# Shaping a minibinder against a DUF736 protein

The target was a DUF736 domain-containing protein from Pseudomonadota: MAQIGQFTRTATGYSGQLRSFGLDEQLVIIPAEPSDAKNAPDYRVYLDSEDGPEVGPAWKDASEHAGEFLSLKLDGPIFPFPIRARLFQSGDDPSSWGLHWKRPRKREDQE

The starting design was a helical minibinder of 79 residues: MSREAREMVEELREAYEALQALLESLRRGEPPTNAARNYIGIVEFAVEFAEEHGEAREEVREVRELLRQIFREIERQAQ

Here is the predicted structure of the unmutated complex.
């Protein structure tokens, strides 16, 4: 399990750095517009700033004993493959959040 | 076994050892730290990933059982 980024909680979202996969990129995580669509994201992730390219959705999530975290799916031309990641608070500091990832599985029937 | 499957197995075996130490500390009456809670979340992520890929089935089962014991101890301490 690898930490690929470090983020700071901001007033409305998160801002931080992704440093893995040959990348060294600033990311911002901004609240998404409210939506009734099934599985609508709670946040959208952008390169550099809200005006940059969107690179994926994120959702608020939680587990019974791990507390609240974000689930992220990152994809786009700069990524060598789709990245599934989770953002967890680091220790007792409510502003410090670590981004952790798992290598995606290749799909056998991608035709 | 693929390289990815070997990595999942090794990661879950490392998690198993760390969770055993956590369970022992909880049974001694030590409360879970925030670092331990974050680690539980990281381990749950690894387990879900291995299950989704159909890999490391024995390790997944063992880690999930240990997590159940940990959750019971955390809940018992909160009573």
């Amino acid at each position: 399990m690898a930490q690929i980024g470090q983020f700071t909680r901001t007033a409305t979202g998160y801002s931080g750095q992704l440093r893995s996969f040959g990348l060294d990129e600033q990311l911002v995580i901004i609240p998404a517009e409210p939506s009734d669509a099934k599985n609508a994201p709670d946040y959208r992730v952008y390169l550099d700033s809200e005006d940059g390219p969107e690179v994926g959705p994120a959702w608020k999530d939680a587990s019974e004993h791990a507390g609240e975290f974000l689930s992220l799916k990152l994809d786009g031309p700069i990524f060598p493959f789709p990245i599934r990641a989770r953002l967890f608070q680091s220790g007792d500091d409510p502003s410090s959040w670590g981004l952790h990832w798992k290598r995606p599985r290749k799909r056998e029937d991608q035709e | 076994m693929s390289r990815e499957a070997r990595e999942m197995v090794e990661e879950l075996r490392e998690a198993y050892e760390a969770l055993q130490a956590l369970l022992e500390s909880l049974r001694r009456g030590e409360p879970p730290t925030n670092a331990a809670r974050n680690y539980i979340g990281i381990v749950e992520f690894a387990v879900e990933f291995a299950e989704e890929h159909g890999e490391a089935r024995e390790e997944v089962r063992e880690v999930r059982e240990l997590l159940r014991q940990i959750f019971r101890e955390i809940e018992r301490q909160a009573q």

The site combined a strand surface, including target R86, F88, H100 and K102, with the N-terminal M1, a loop around H65 and a basic stretch from R103 to K106. Binder helix 2 lay across the strands, helix 1 reached M1, K102 and R103, and helix 3 met H65.

All structures and binding outcomes here were computed, and none was measured experimentally. Each step mutated the best binder so far, called the incumbent.

## 1. I to V at position 40

Against the incumbent, this helix 2 variant was predicted to bind more weakly and was dropped. Binder I40 had only grazed target A66, yet with valine no reliable pose emerged. So slight a contact did not explain the cost of removing one carbon.

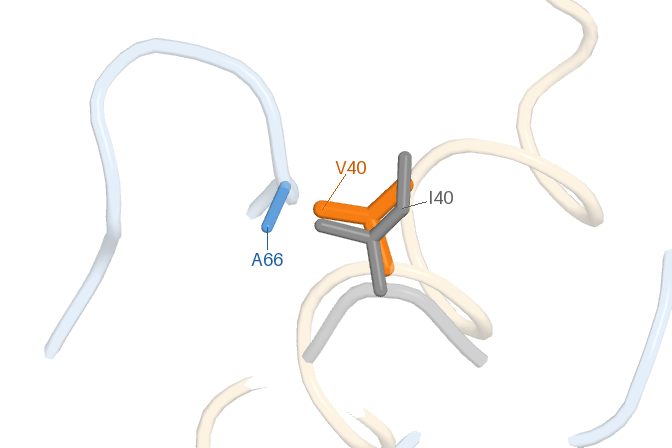
I to V at position 40, with the old side chain in gray, the new one in orange and target A66 in blue. Here and below, any dashes link polar atoms that lie close in one sampled model; the text counts only contacts that most of the models share.

## 2. N to S at position 38 and I to K at position 40

Scoring these helix 2 mutations suggested poorer predicted binding, and the incumbent stayed. Binder N38 had hydrogen-bonded to the backbone of target Q89, while I40 lay beside target A66. The variant could not be placed with confidence. Serine may have been too short for that bond, but its effect could not be separated from lysine's.

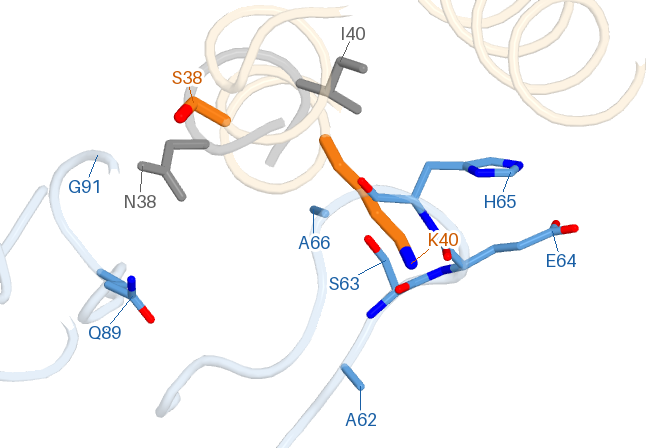
N to S at position 38 and I to K at position 40, laid onto the earlier design's pose near target H65, A66 and Q89.

## 3. N to Q at position 38 and E to D at position 44

This pair was evaluated for binding, and the prediction was unfavorable, so neither mutation was kept. On helix 2, N38 had hydrogen-bonded to target Q89 and E44 to target S63. Both mutations preserved the functional group while changing its reach, which may have spoiled those bonds, although the variant's pose was too uncertain to tell.

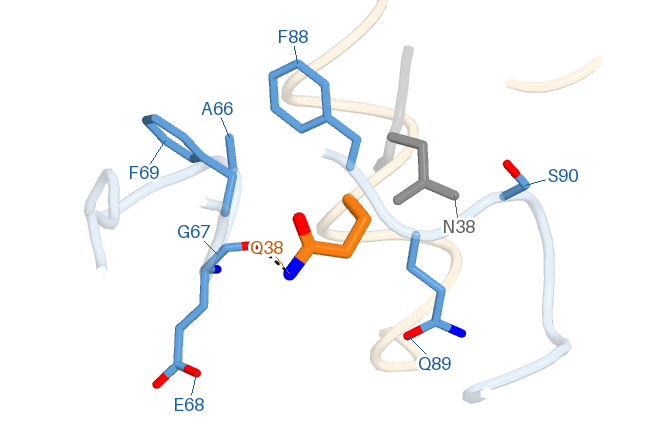
N to Q at position 38, near target F88, Q89 and S90.

## 4. E to D at position 4

In this mutant, predicted binding was preserved, and the incumbent stayed. Binder E4, on helix 1, had rested against target R103. The shorter aspartate held no steady contact, while binder A35 gained packing against target G91. The original contact seemed dispensable or easily offset.

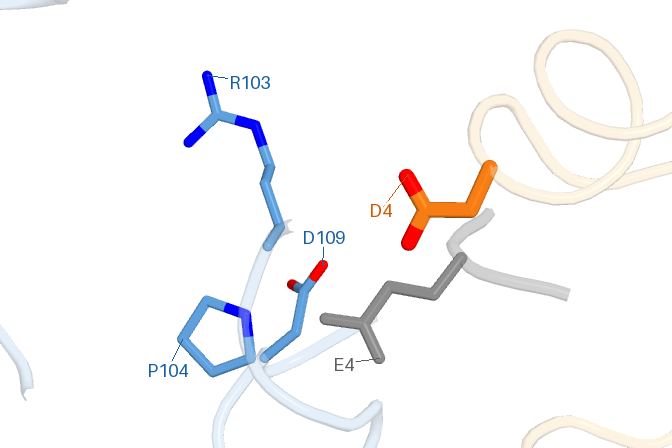
E to D at position 4, with target R103, P104 and D109.

## 5. F to G at position 71 and E to D at position 75

The predicted affinity conferred by these mutations exceeded the incumbent's, and both were carried forward. On helix 3, F71 and E75 had packed against target H65. Afterward, the G71 backbone and D75 each hydrogen-bonded to it, although D75 still lay near the like charge of target E64. Histidine can donate or accept hydrogen bonds, and removing bulk may have let it reach these partners. Neither mutation was tested alone.

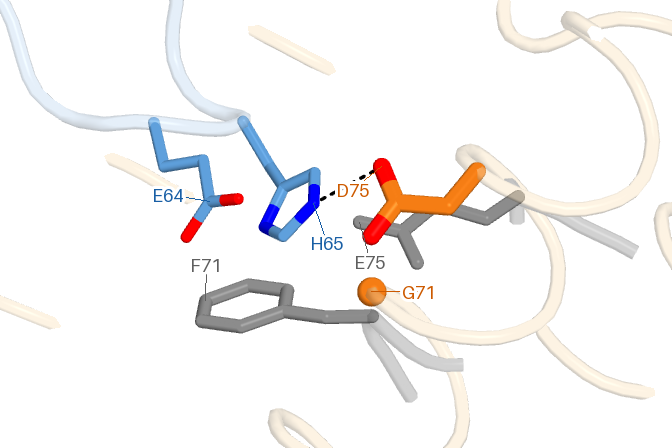
F to G at position 71 and E to D at position 75, beside target E64 and H65.

## 6. I to N at position 74

Per the model, this mutation probably impaired recognition, and it was discarded. Binder I74, on helix 3, had packed against target H65, which asparagine scarcely reached. Hydrogen bonds to H65 from binder R37, G71 and D75 also disappeared, suggesting that the nonpolar side chain had held the histidine in place for them.

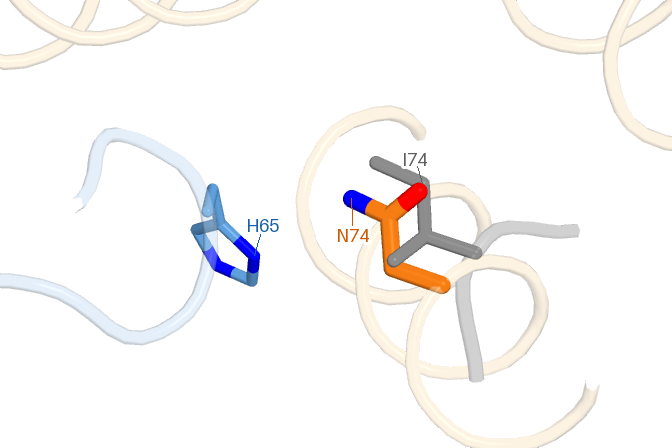
I to N at position 74, beside target H65.

## 7. F to E at position 49

Compared with the incumbent, this variant was predicted to bind far more tightly, and it took over. Binder F49, on helix 2, had lain against target K102 and R103. Glutamate kept that packing and added a salt bridge to R103 and hydrogen bonds to the backbones of target M1 and R103. Binder E4, E7 and H53 also gained contacts with R103. A carboxylate apparently satisfied charged and polar groups that the ring could only cover.

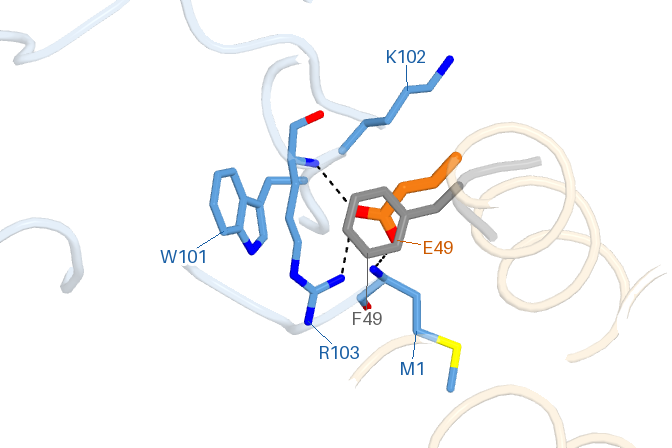
F to E at position 49, among target M1, K102 and R103.

## 8. E to L at position 11 and E to D at position 49

Scoring this pair suggested unchanged predicted binding, so it was not adopted. On helix 1, L11 still touched target M1 but lost the salt bridge to R103. Binder D49 kept its own bridge to R103 without the backbone hydrogen bonds. Binder E4 and E55 gained bridges to that arginine as E7 lost one, so neighboring acids may have compensated.

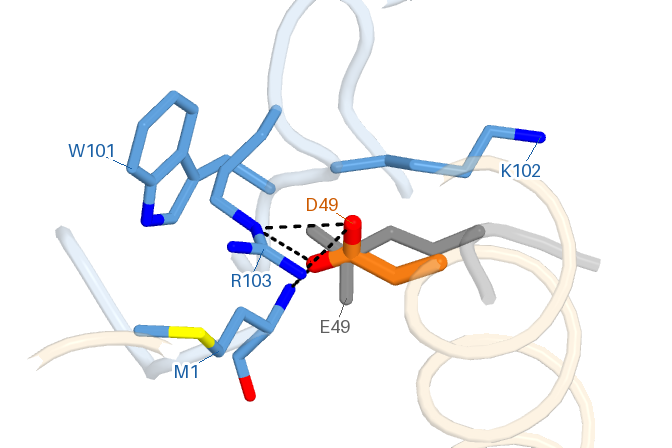
E to D at position 49, among target M1, K102 and R103.

## 9. G to A at position 41 and E to R at position 49

On evaluation, the predicted effect of these helix 2 mutations was unfavorable, and the incumbent stayed. Binder A41 packed against target F88, which glycine had only brushed. R49 retained packing against target K102 but lost glutamate's salt bridge and hydrogen bonds. A positive charge plausibly suited this basic patch poorly, though alanine's share remained unknown.

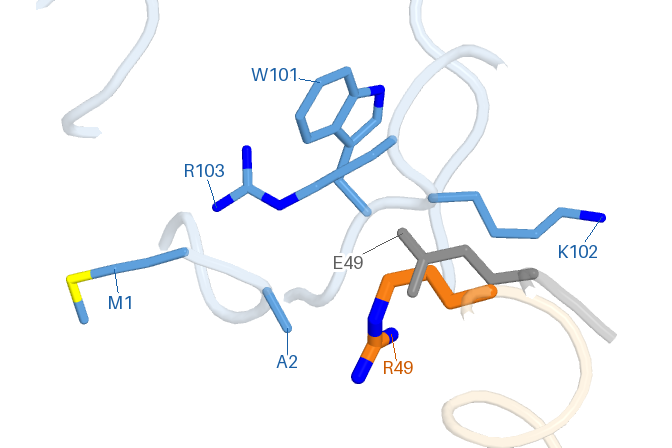
E to R at position 49, near target M1, K102 and R103.

## 10. I to M at position 40

This mutant preserved modelled binding and did not displace the incumbent. Binder I40 had by now packed against target A66, whereas methionine only skimmed target H65. That packing seemed unnecessary, which left the earlier valine result, obtained in a different background, unexplained.

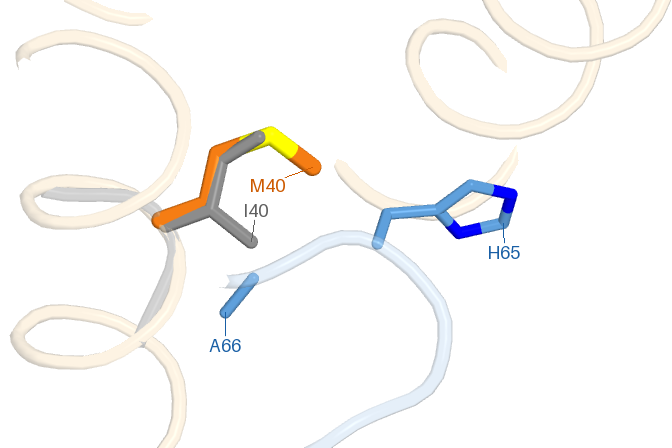
I to M at position 40, beside target H65 and A66.

## 11. H to D at position 53

The computed affinity with this mutation trailed the incumbent's, so histidine stayed. Near the end of helix 2, H53 had hydrogen-bonded to the backbones of target R103 and P104 and packed against R103 and R105. Aspartate made only glancing contact with R105, and binder E52 lost its packing against target K102. Complementary charge apparently could not replace the ring's shape and bonding.

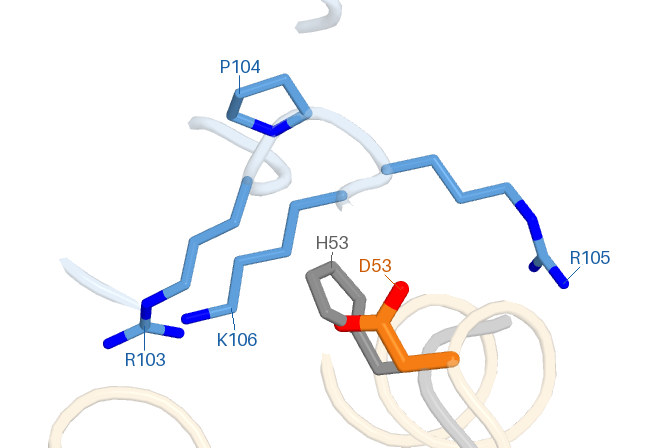
H to D at position 53, alongside target R103, P104 and R105.

## 12. E to W at position 52 and D to H at position 75

According to the model, this pair probably impaired recognition, and it was dropped. On helix 2, E52 had formed salt bridges with target R84 and K102, whereas tryptophan only packed against K102, P104 and R105. On helix 3, H75 held no steady contact, and the hydrogen bonds from positions 71 and 75 to target H65 vanished. Either set of losses could have been responsible.

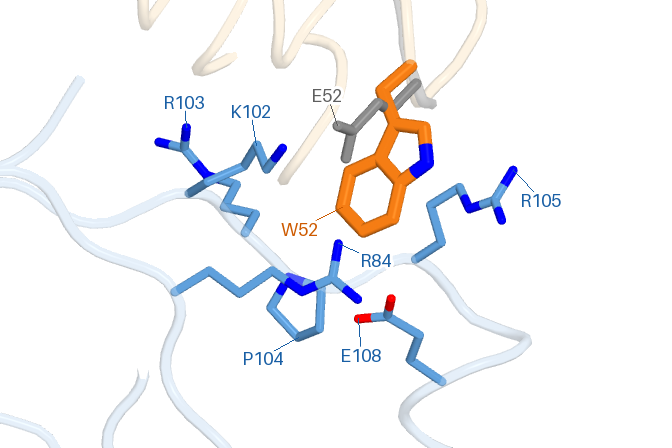
E to W at position 52, near target R84, K102, P104 and R105.

## 13. F to Q at position 45 and A to S at position 46

Against the incumbent, this variant was predicted to bind far more weakly and was rejected. Binder F45, central to helix 2, had contacted target A85, R86, F88, H100, W101 and K102. Glutamine packed against only R86 and K102, with a hydrogen bond to the W101 backbone, and binder E48 and E52 each lost a salt bridge. S46 kept alanine's contact with target M1, making the missing ring the likelier, though unisolated, cause.

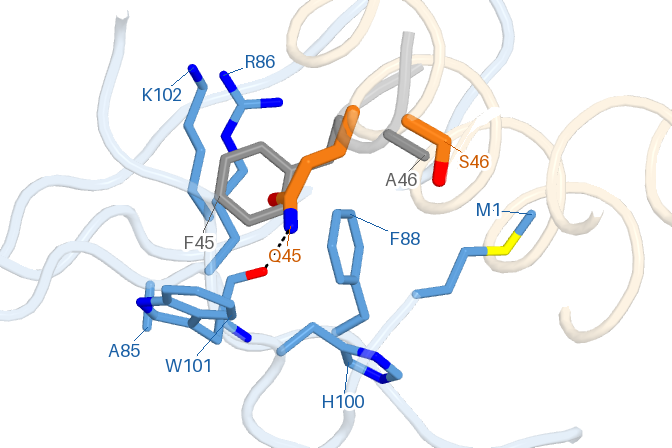
F to Q at position 45 and A to S at position 46, with target M1, R86, F88, W101 and K102.

## 14. E to R at position 55

Scoring this charge reversal suggested no change in predicted binding, and the incumbent stayed. Binder E55, in a loop, had formed a salt bridge with target K106, while arginine found no lasting partner. The bridge probably contributed little, as is common for exposed ion pairs.

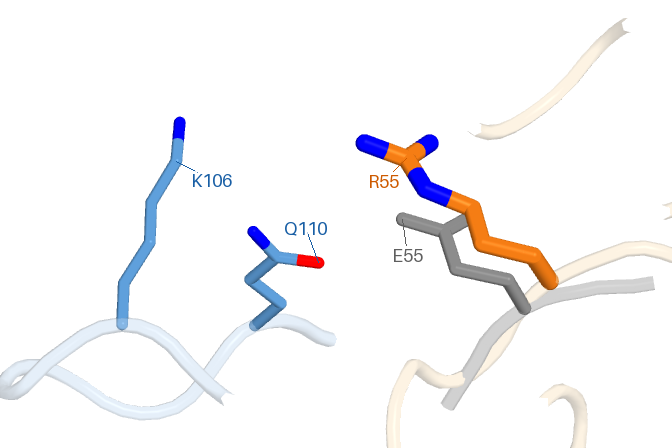
E to R at position 55, with target K106 and Q110.

## 15. E to L at position 49

This mutation was evaluated, and the prediction was strongly unfavorable, so glutamate stayed. Leucine packed against target K102 but lost the polar bonds to M1 and R103. Binder F45 also lost contact with target F88. Together with the phenylalanine comparison, this suggested that nonpolar packing was a poor substitute for a carboxylate here.

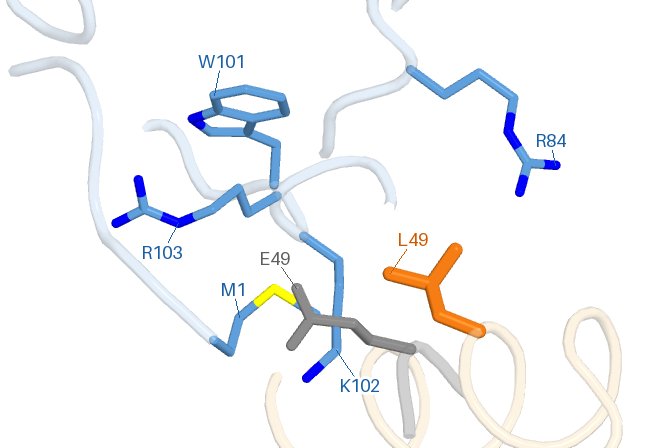
E to L at position 49, among target M1, K102 and R103.

## 16. F to L at position 45 and E to R at position 52

In this double mutant, predicted binding was greatly diminished, and neither mutation was kept. Binder L45 reached target R86, H100 and K102 but no longer A85, F88 or W101. Binder R52 hydrogen-bonded to the backbone of target R103, yet replaced glutamate's salt bridges with a like charge beside K102. Reduced packing and repulsion may both have contributed.

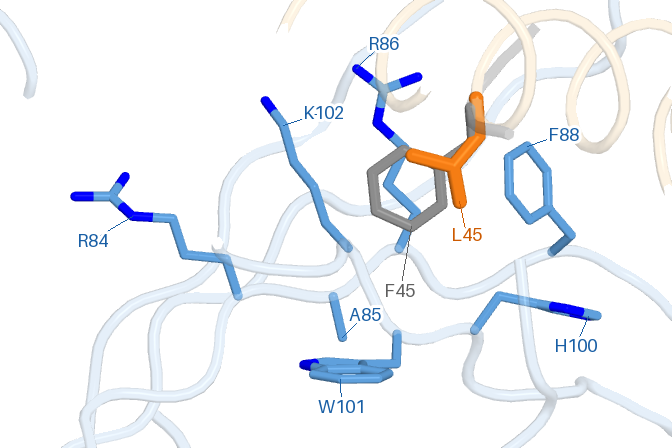
F to L at position 45, with target R86, F88, H100 and K102.

## 17. N to L at position 38

The predicted affinity with leucine fell far below the incumbent's, so asparagine stayed. Binder N38 had rested against target Q89, whereas leucine contacted F88 and S90. Nearby, binder A35 lost its packing against target G91 and its backbone hydrogen bond to D92. The nonpolar side chain may have shifted this end of helix 2 off the target loop.

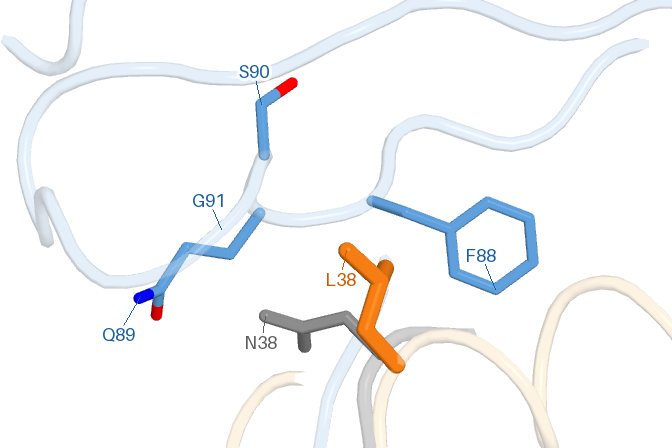
N to L at position 38, beside target F88, Q89, S90 and G91.

## 18. E to D at position 55

Per the model, this loop mutation probably left recognition intact, and it was not adopted. The salt bridge moved from target K106 to R103. Binder E7 and H53 lost bonds to R103, while E52 gained a bridge to target R105. The basic stretch seemed to offer several comparable pairings.

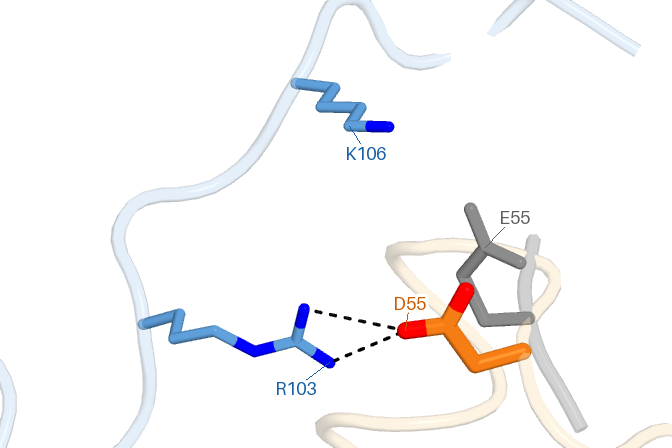
E to D at position 55, with target R103 and K106.

## 19. E to T at position 11 and A to G at position 46

This variant and the incumbent were predicted to bind about equally, so the incumbent stayed. On helix 1, T11 kept contact with target M1 but lost the salt bridge to R103. On helix 2, G46 hardly reached M1, against which alanine had packed. As in step 8, the bridge from position 11 appeared expendable.

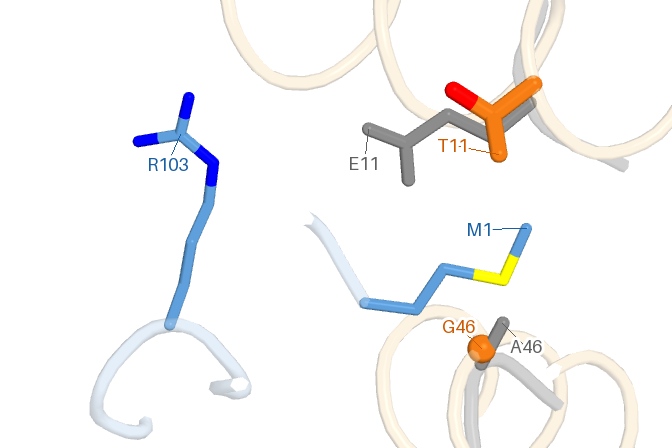
E to T at position 11 and A to G at position 46, near target M1 and R103.

## The resulting design and what the target favored

The best design carried F to E at position 49, F to G at position 71 and E to D at position 75, and was predicted to bind far better than the start: MSREAREMVEELREAYEALQALLESLRRGEPPTNAARNYIGIVEFAVEEAEEHGEAREEVREVRELLRQIGREIDRQAQ

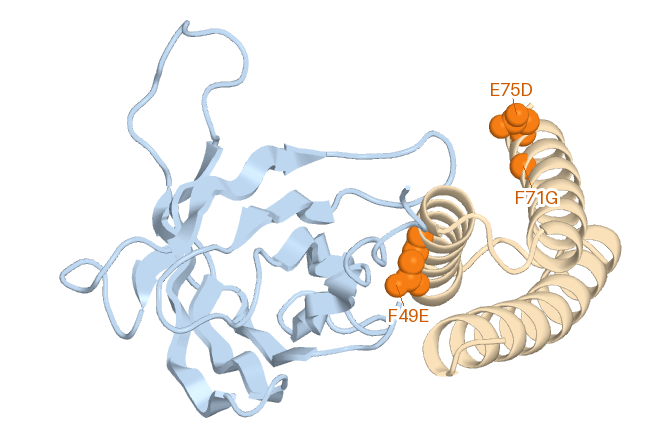
The final complex, with the target in pale blue, the binder in pale orange and the side chains that differ from the start as orange spheres.

The predictions favored an interface carried by binder helix 2. Position 49 called for an acid beside target R103, with glutamate best supported and aspartate tolerated in a double mutant. N38 and H53 supplied polar side chains of suitable shape toward either end. An aromatic F45 over the strands and an acidic E52 beside target R84 and K102 also appeared important, although both were changed only in pairs.

On helix 3, the predictions favored nonpolar I74 against target H65, flanked by the small hydrogen-bonding combination of G71 and D75. Binder positions 4, 11 and 55 tolerated the substitutions tried, while position 40 gave mixed results.

The predictions argued against nonpolar residues at positions 38 and 49 and, less directly, against losing the ring at 45 or placing positive charges at 49 and 52. Adding acid indiscriminately was not favored either, as position 53 showed: negative charge seemed to help where the side chain could also reach its partners and preserve the packing.